Side-chain recognition between a nanobody and a zinc ribbon protein

The target is a zinc ribbon domain-containing protein from Gorillibacterium, and the sequence used may represent just one domain of it. All structures here are computed, and every effect on binding is a prediction drawn from them, not a measurement.

Target sequence: MMTSEMTICQSCAMPLTTPETFGTNADGSKNEEYCTYCMQDGIFLDDCSMEKQIEDCIPHVSNNNPYPDAGAARTAMHEIFPKLKRWSKER

Starting nanobody: QVQLQESGGGLVQPGGSLRLSCAASGFTSSIIALRWYRQAPGEEREFVAFIRGRSGSTNYADSVKGRFTISRDNGKNTLYLQMNSLKPEDTAVYFCVAAGRFRPTSWGQGTQVTVSS

Co-folded model of the target and the binder:
């Protein structure tokens, strides 16, 4: 479960499991790197900081889905997000 | 849930101008980006213009750059599209579109713009 083979959104770590979860490129084709909530028309929908995006995600991954609470979710995402393509290129 | 209502469409001669409005209501605080799309008869929907809710940064389709301006009124939850130097090719139904974080995209019903002599 530490493998990088699982397909996840490179902005918010959401699993990319079906075509409905994929974002879209500028030409309308499916983007397989970013989810529909992060990228449409080849454009990131929000230009917020990594930290702000983590905070926005917390309610959606807490309550044992998969993290037990907000503190656990925050800790895990601060370990994950810096490795994602969107956030890792400029330290 | 966000409700969107477009207005300002109509018939205009080539070279003319129109200003479209889009009123947003409901969970408007959840909106992170606002967009205009258009669809001509027999064509697929086409991206026109984009504005981000936080930064206000904008992006335009190449076909409308320099002629169209997207903007919003922060106090009225209203999105605008100023369309200048209109061409027959701009004839379409124009849709206002709102995106929120982890929420389904919301679409208005559309407003018809017809550019014809």
């Amino acid at each position: 479960m530490m493998t990088s083979e699982m397909t996840i959104c490179q902005s918010c770590a959401m699993p990319l499991t079906t075509p409905e979860t994929f974002g879209t490129n500028a030409d309308g084709s499916k983007n397989e790197e970013y989810c529909t909530y992060c990228m449409q028309d080849g454009i990131f929908l929000d230009d917020c900081s990594m930290e702000k995006q983590i905070e926005d995600c917390i309610p959606h991954v807490s309550n044992n889905n998969p993290y037990p609470d907000a503190g656990a979710a925050r800790t895990a995402m601060h370990e994950i997000f810096p490795k994602l393509k969107r956030w890792s290129k400029e330290r | 849930q966000v409700q969107l209502q477009e207005s300002g469409g109509g018939l205009v001669q080539p070279g003319g101008s129109l200003r479209l409005s889009c009123a947003a209501s409901g969970f408007t605080s959840s909106i992170i980006a606002l967009r205009w799309y258009r669809q001509a008869p027999g064509e697929e929907r086409e991206f026109v213009a984009f504005i981000r809710g936080r930064s206000g940064s904008t992006n335009y389709a190449d076909s409308v750059k320099g002629r169209f301006t997207i903007s919003r009124d922060n106090g009225k939850n209203t999105l605008y599209l100023q369309m200048n130097s209109l061409k027959p090719e701009d004839t379409a139904v124009y849709f206002c579109v709102a995106a929120g974080r982890f929420r389904p995209t919301s679409w208005g019903q559309g407003t018809q713009v017809t550019v014809s002599s």

The site on the target spans loops and helices. The loops supply polar Gln40, acidic Asp41, Asp46 and Asp47, nonpolar Ile43, Phe44 and Leu45, and Cys12, Tyr37 and Cys48. The helices add Lys52, Asp56, Cys57 and His60. The nanobody binder meets them with its three variable loops, CDR1 to CDR3, and part of its framework. Numbering is sequential along each chain and follows no antibody scheme. All substitutions are in the binder, and each variant is made from the running best, initially the starting design.

The first variant combines Arg54→Tyr and Ser55→Pro in CDR2, and its predicted affinity is lower. Arg54 originally forms salt bridges with target Asp46 and Asp56, despite the like charge of target Lys52 nearby, while Ser55 hydrogen-bonds to target Asp47. The variant cannot be placed reliably, but tyrosine lacks the charge and proline the hydroxyl that these contacts use.

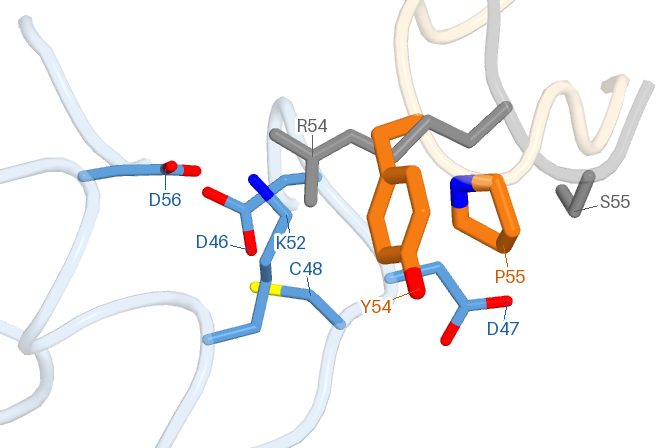
Arg54→Tyr and Ser55→Pro near target Asp46, Asp47, Lys52 and Asp56, with old side chains gray, new ones orange and target residues blue. Throughout, dashed lines are the polar contacts of just the one model drawn; the text counts only contacts that most of the models share.

Arg35→Ser in CDR1 with Arg101→Gly in CDR3 scores below the running best. Arg35 hydrogen-bonds to target Gln40 and pairs with Asp41, and Arg101 bridges target Asp46 and Asp56. No dependable pose emerges, plausibly because two positive charges have been taken from an acidic interface.

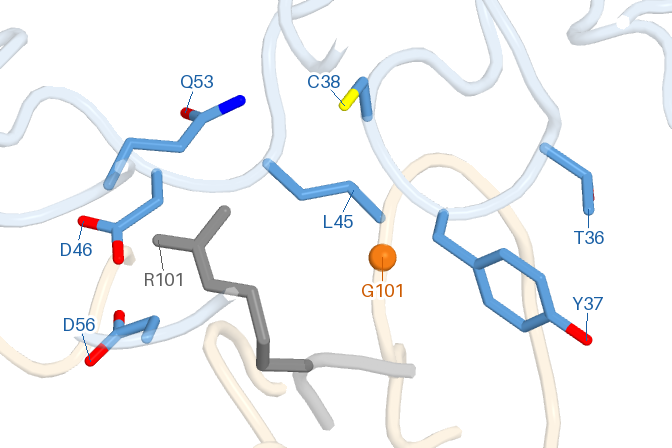
Arg101→Gly, overlaid on the earlier design's pose, near target Asp46, Gln53 and Asp56.

With Ser55→Lys and Arg101→Asn, predicted affinity is lower and the binding mode is uncertain. Net charge is unchanged, but neutral asparagine cannot replace the salt bridges of Arg101, and lysine is much longer than the serine that bonds to target Asp47. Where a charge sits may matter more than the total.

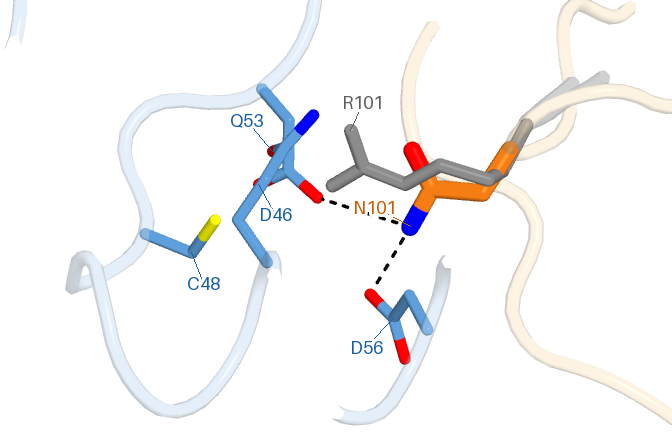
Arg101→Asn near target Asp46, Gln53 and Asp56.

Ile32→Ala in CDR1, together with Arg54→Ala, scores below the running best. Ile32 normally rests against target Leu45, so this pair trims a hydrophobic contact as well as the charge facing target Asp46 and Asp56. The pose is unresolved, and either loss could be responsible.

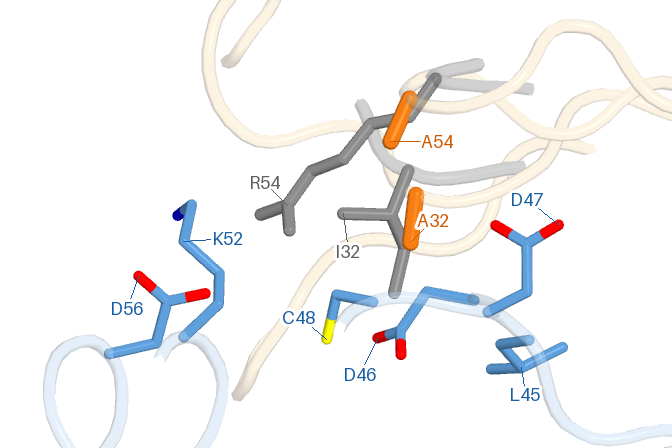
Ile32→Ala and Arg54→Ala near target Leu45, Asp46, Lys52 and Asp56.

For Arg54→Glu with Arg101→Tyr, predicted affinity is lower. Both arginines that serve target Asp46 and Asp56 are gone. Glutamate could in principle attract target Lys52, but repulsion from the aspartates may outweigh that; the model is too uncertain to show it.

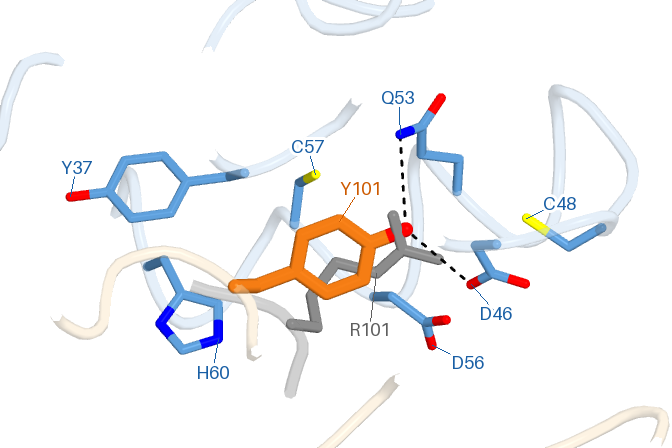
Arg101→Tyr near target Asp46, Gln53, Asp56 and His60.

Ser57→His in CDR2 with Phe102→Tyr in CDR3 scores below the running best. Ser57 only grazes target Asp47, whereas Phe102 lies against target Cys12, Tyr37, Cys57 and His60. Both replacements add bulk, but with no trustworthy pose the cost cannot be assigned to either.

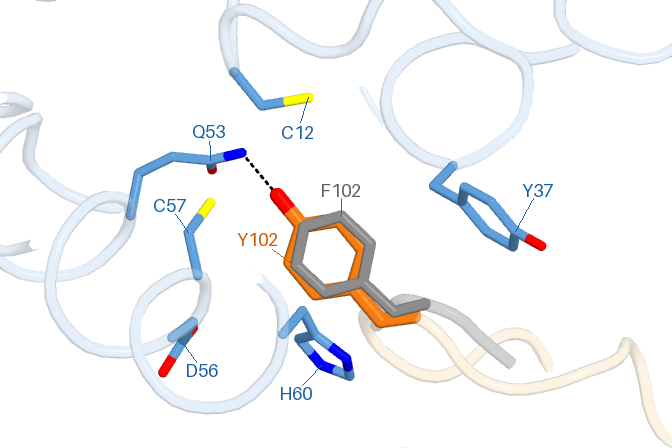
Phe102→Tyr among target Cys12, Tyr37, Cys57 and His60.

When Ser55→Ala accompanies Phe102→Trp, predicted affinity is lower. Alanine lacks the hydroxyl that bonds to target Asp47, and the double ring of tryptophan may fit poorly between target Tyr37 and His60. Both explanations are tentative, since the complex is not modeled with confidence.

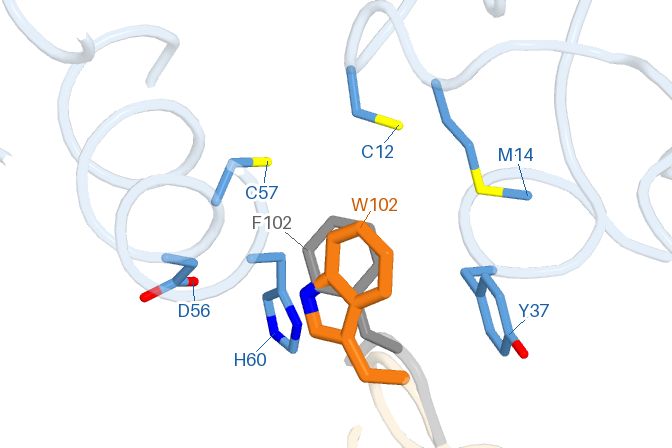
Phe102→Trp among target Cys12, Tyr37, Cys57 and His60.

Ile32→Leu with Arg52→Ile in CDR2 scores below the running best. Arg52 hydrogen-bonds to the backbone of target Phe44 and lies along Leu45, Asp46 and Asp47. Isoleucine offers no side-chain donor for that bond, and leucine alters the shape presented to target Leu45. No clear placement is found.

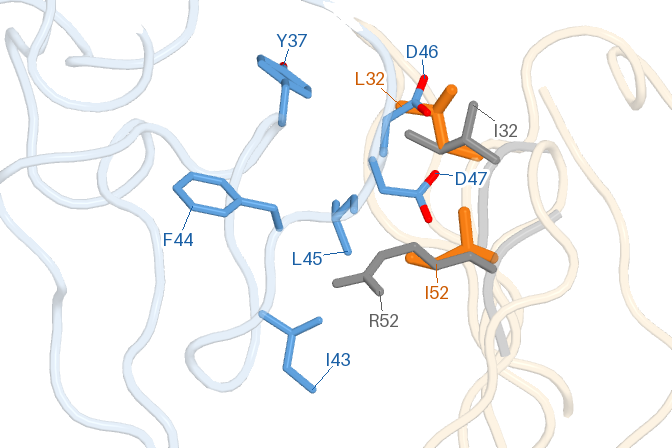
Arg52→Ile and Ile32→Leu near target Phe44, Leu45, Asp46 and Asp47.

With Arg35→Lys and Phe102→Tyr, predicted affinity is higher. Lys35 keeps the hydrogen bond to target Gln40 and the salt bridge to Asp41, although it no longer packs against Gln40. Tyr102 retains target Tyr37, Cys57 and His60 but loses Cys12. These contacts do not explain the gain, though they show that tyrosine can be accommodated at 102. This variant becomes the running best.

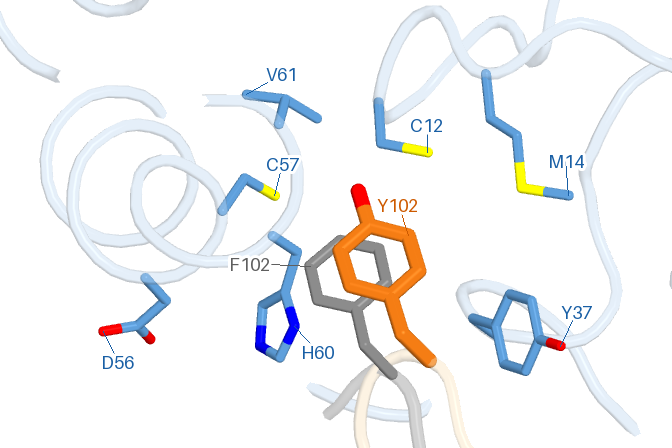
Phe102→Tyr beside target Cys12, Tyr37, Cys57 and His60.

Tyr102→Phe, a reversion, combined with Thr105→Asn in CDR3 scores above the running best and replaces it. Phe102 touches the same target residues as the tyrosine, so the hydroxyl appears dispensable. Asn105 hydrogen-bonds to target Gln40, as threonine did. An amide can both donate and accept hydrogen bonds, which suits a glutamine partner, but the unchanged contacts leave the gain unexplained. Lys35 and Asn105 are carried forward.

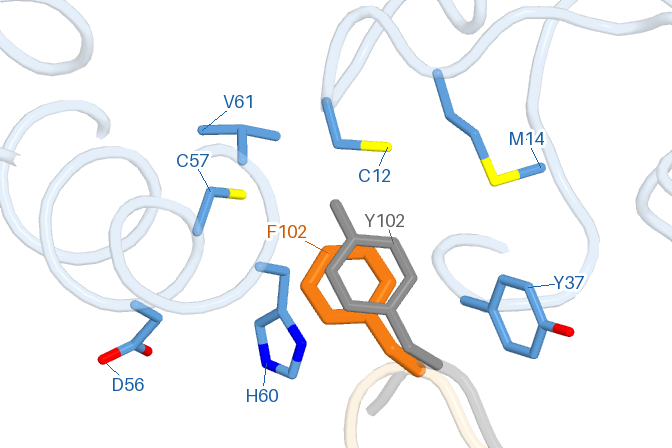
Tyr102→Phe beside target Tyr37, Cys57 and His60.

For Arg52→Lys with Ser55→Gly, predicted affinity is lower. Lys52 in the binder preserves the bond to the target Phe44 backbone and the salt bridge that Arg52 by now makes with Asp47, but loses touch with Asp46. Gly55 makes no stable contact, and binder Arg54 loses its salt bridge to target Asp46. A new hydrogen bond from Arg101 to target Gln53 apparently does not compensate.

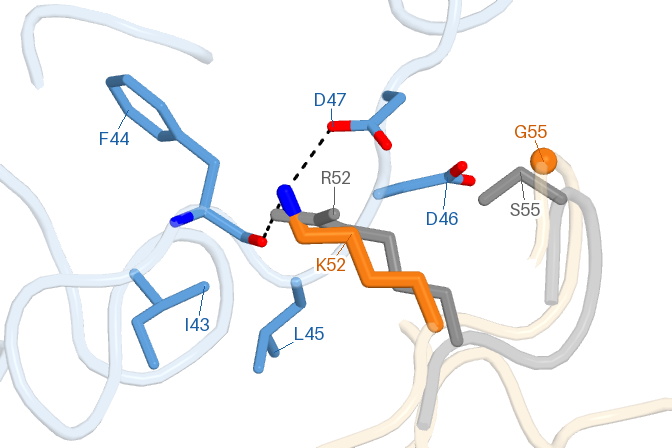
Arg52→Lys and Ser55→Gly near target Phe44, Leu45, Asp46 and Asp47.

Phe50→Tyr in CDR2 with Pro104→Ala in CDR3 scores far below the running best. Tyr50 still covers target Ile43 and Leu45 and adds hydrogen bonds to the backbone of Phe44 and Leu45, while framework Phe47 loses contact with target Ile43. Position 104 only brushes target Tyr37 in either form. Burying a hydroxyl or freeing a proline-constrained loop might be costly; in any case, extra hydrogen bonds do not guarantee a better design.

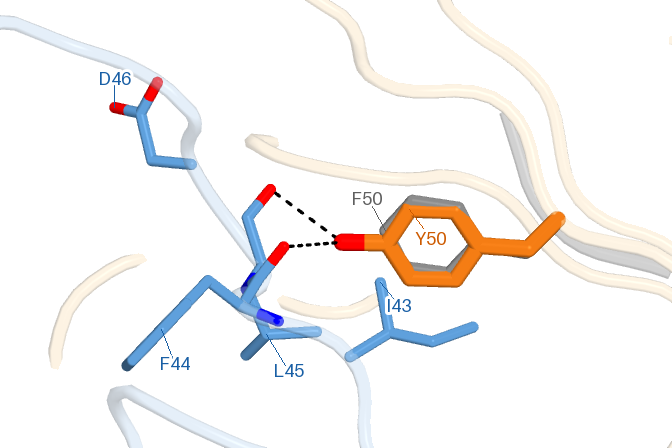
Phe50→Tyr beside target Ile43, Phe44 and Leu45.

With Ala33→Gly in CDR1 and Lys35→Asp, predicted affinity is far lower, and no reliable pose remains. Ala33 has only a marginal contact with target Leu45, though glycine may loosen the loop. Aspartate puts a negative charge where lysine paired with target Asp41, making repulsion a likely contributor.

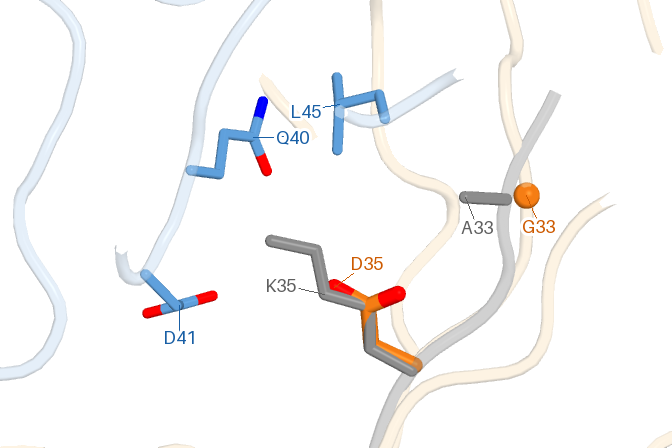
Lys35→Asp and Ala33→Gly, overlaid on the earlier design's pose, near target Gln40, Asp41 and Leu45.

Ile32→Leu with Lys35→Arg scores below the running best. Leu32 keeps target Leu45 and reaches Asp46, while Arg35 keeps both polar links and again packs against target Gln40. The added contacts do not explain the decline. It is consistent with a preference for lysine at 35, isoleucine at 32, or both.

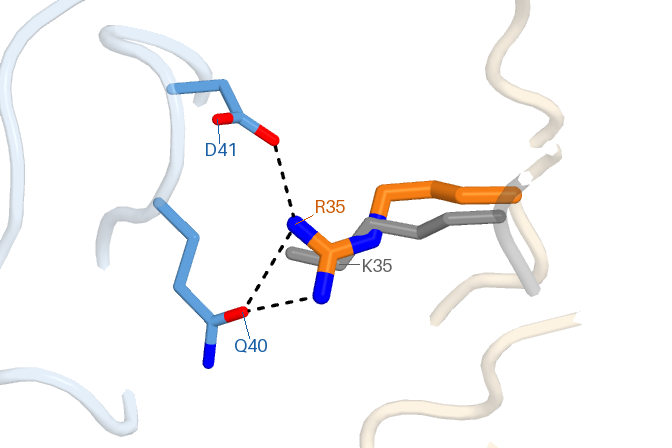
Lys35→Arg beside target Gln40 and Asp41.

When Ile32→Asn is paired with Arg101→Lys, predicted affinity is lower. Lys101 maintains the salt bridges to target Asp46 and Asp56 and adds a hydrogen bond to Gln53. Asn32 still touches target Leu45, but an amide is a poor partner for a hydrocarbon side chain. That mismatch, or the loss of arginine's broad charged group, could account for the result.

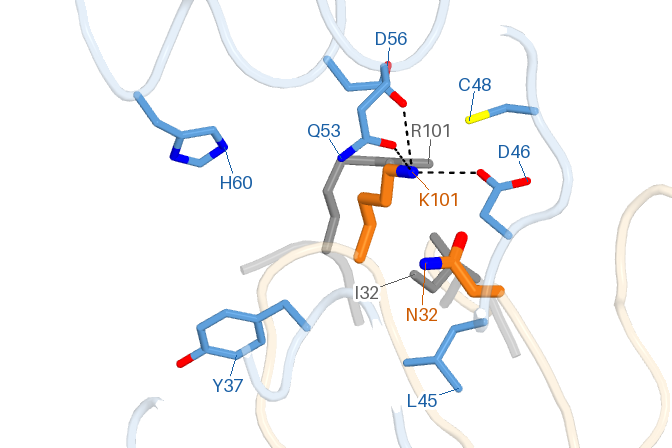
Arg101→Lys and Ile32→Asn near target Leu45, Asp46, Gln53 and Asp56.

Arg52→Trp with Asn105→Tyr scores far below the running best. Bulky rings replace the residues that bond to the target's Phe44 backbone, Asp47 and Gln40. The variant has no convincing placement, perhaps because the rings crowd these polar contacts and the positive charge at 52 is lost.

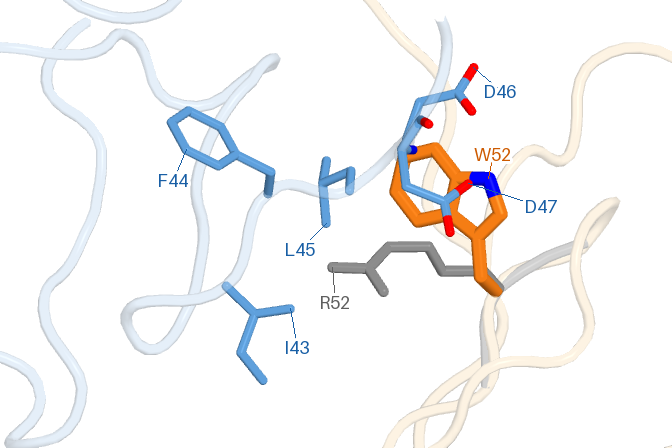
Arg52→Trp, overlaid on the earlier design's pose, near target Phe44, Leu45, Asp46 and Asp47.

For Phe50→Leu with Gly53→Trp, both in CDR2, predicted affinity is higher. Leu50 only skims target Ile43 and Leu45, and Trp53, like the glycine, has no persistent target contact. Elsewhere, binder Phe102 regains target Cys12, while Arg52 loses its salt bridge to target Asp47. Direct contacts give no clear reason for the gain, which may reflect a change in loop shape or seating. Both substitutions enter the running best.

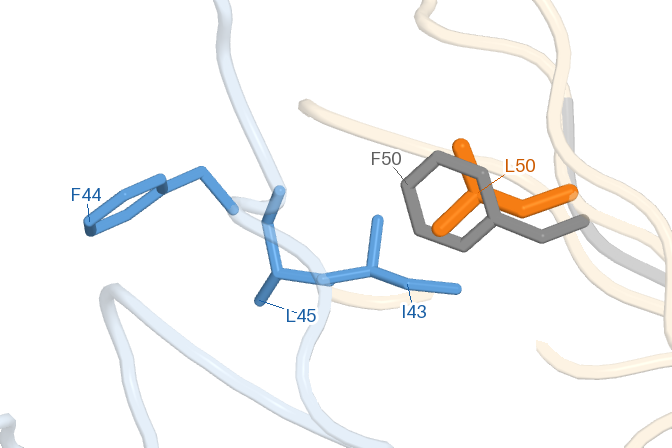
Phe50→Leu beside target Ile43, Phe44 and Leu45.

Ile32→Tyr with Ala99→Ile in CDR3 scores far below the running best. Both positions still touch target Leu45, and Tyr32 adds packing and a hydrogen bond with Asp46. However, binder Tyr37 stops packing against target Asp41, and Phe102 loses target Cys12. Larger side chains around Leu45 may wedge the binder away from its other contacts.

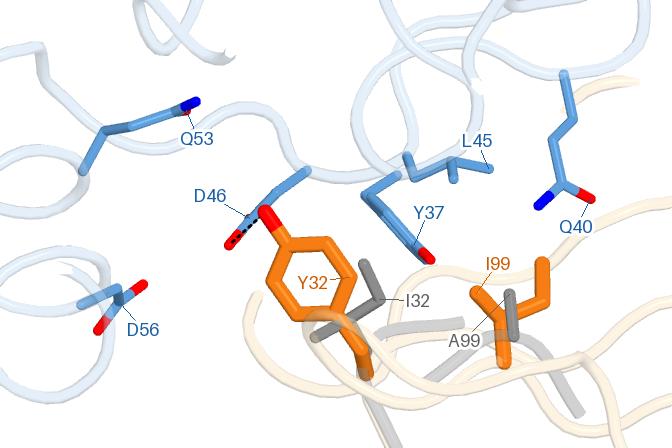
Ile32→Tyr and Ala99→Ile near target Leu45 and Asp46.

With Arg52→Glu and Ser55→Glu, predicted affinity is far lower. Arg52 had bonded to the target Phe44 backbone and Ser55 to Asp47. Although the new pose is uncertain, two carboxylates in place of these donors would be expected to repel target Asp46 and Asp47.

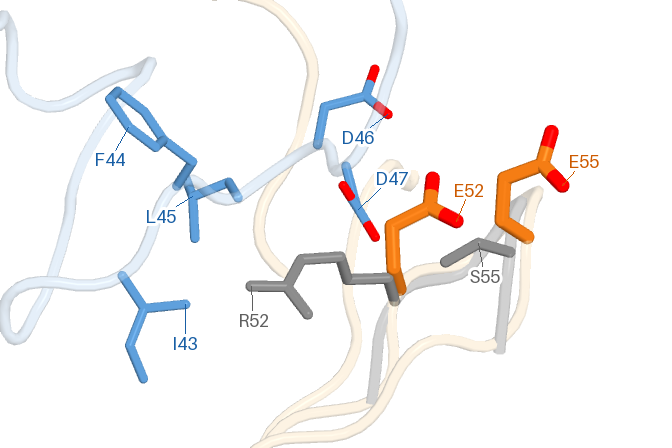
Arg52→Glu and Ser55→Glu near target Phe44, Asp46 and Asp47.

The best design overall carries Arg35→Lys, Phe50→Leu, Gly53→Trp and Thr105→Asn. It scores far above the start, and its interface is modeled with confidence. Because substitutions were always tested in pairs, none can be credited alone.

Final nanobody: QVQLQESGGGLVQPGGSLRLSCAASGFTSSIIALKWYRQAPGEEREFVALIRWRSGSTNYADSVKGRFTISRDNGKNTLYLQMNSLKPEDTAVYFCVAAGRFRPNSWGQGTQVTVSS

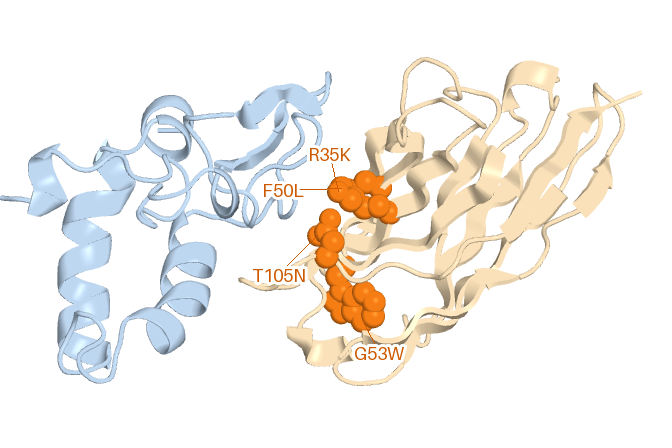
The final complex, with the target pale blue, the binder pale orange and side chains that differ from the start as orange spheres.

The predictions favor a binder that meets this target's aspartates with well-placed positive charges and hydrogen-bond donors. Lys35 pairs with target Asp41, Arg54 and Arg101 pair with Asp46 and Asp56, and Arg52 bonds to the Phe44 backbone. Small hydroxyl side chains at 55 and 57 serve target Asp47, framework Tyr37 bonds to Asp41, and Lys35 and Asn105 share Gln40.

For packing, the predictions favor modest nonpolar residues, Ile32 and Ala99, against target Leu45, with Phe47 and Asn59 against Ile43 and a single aromatic ring at 102 against Cys12, Tyr37, Cys57 and His60. Leu50 and Trp53 are favored as a pair, for reasons the contacts leave open. The predictions argue against acidic residues facing the aspartates, removing the interface's positive charges, enlarging both residues around target Leu45, and placing bulky rings at 52 and 105 together. Several variants gain hydrogen bonds yet have lower predicted affinity, so each new contact is best judged by what happens to the rest of the interface.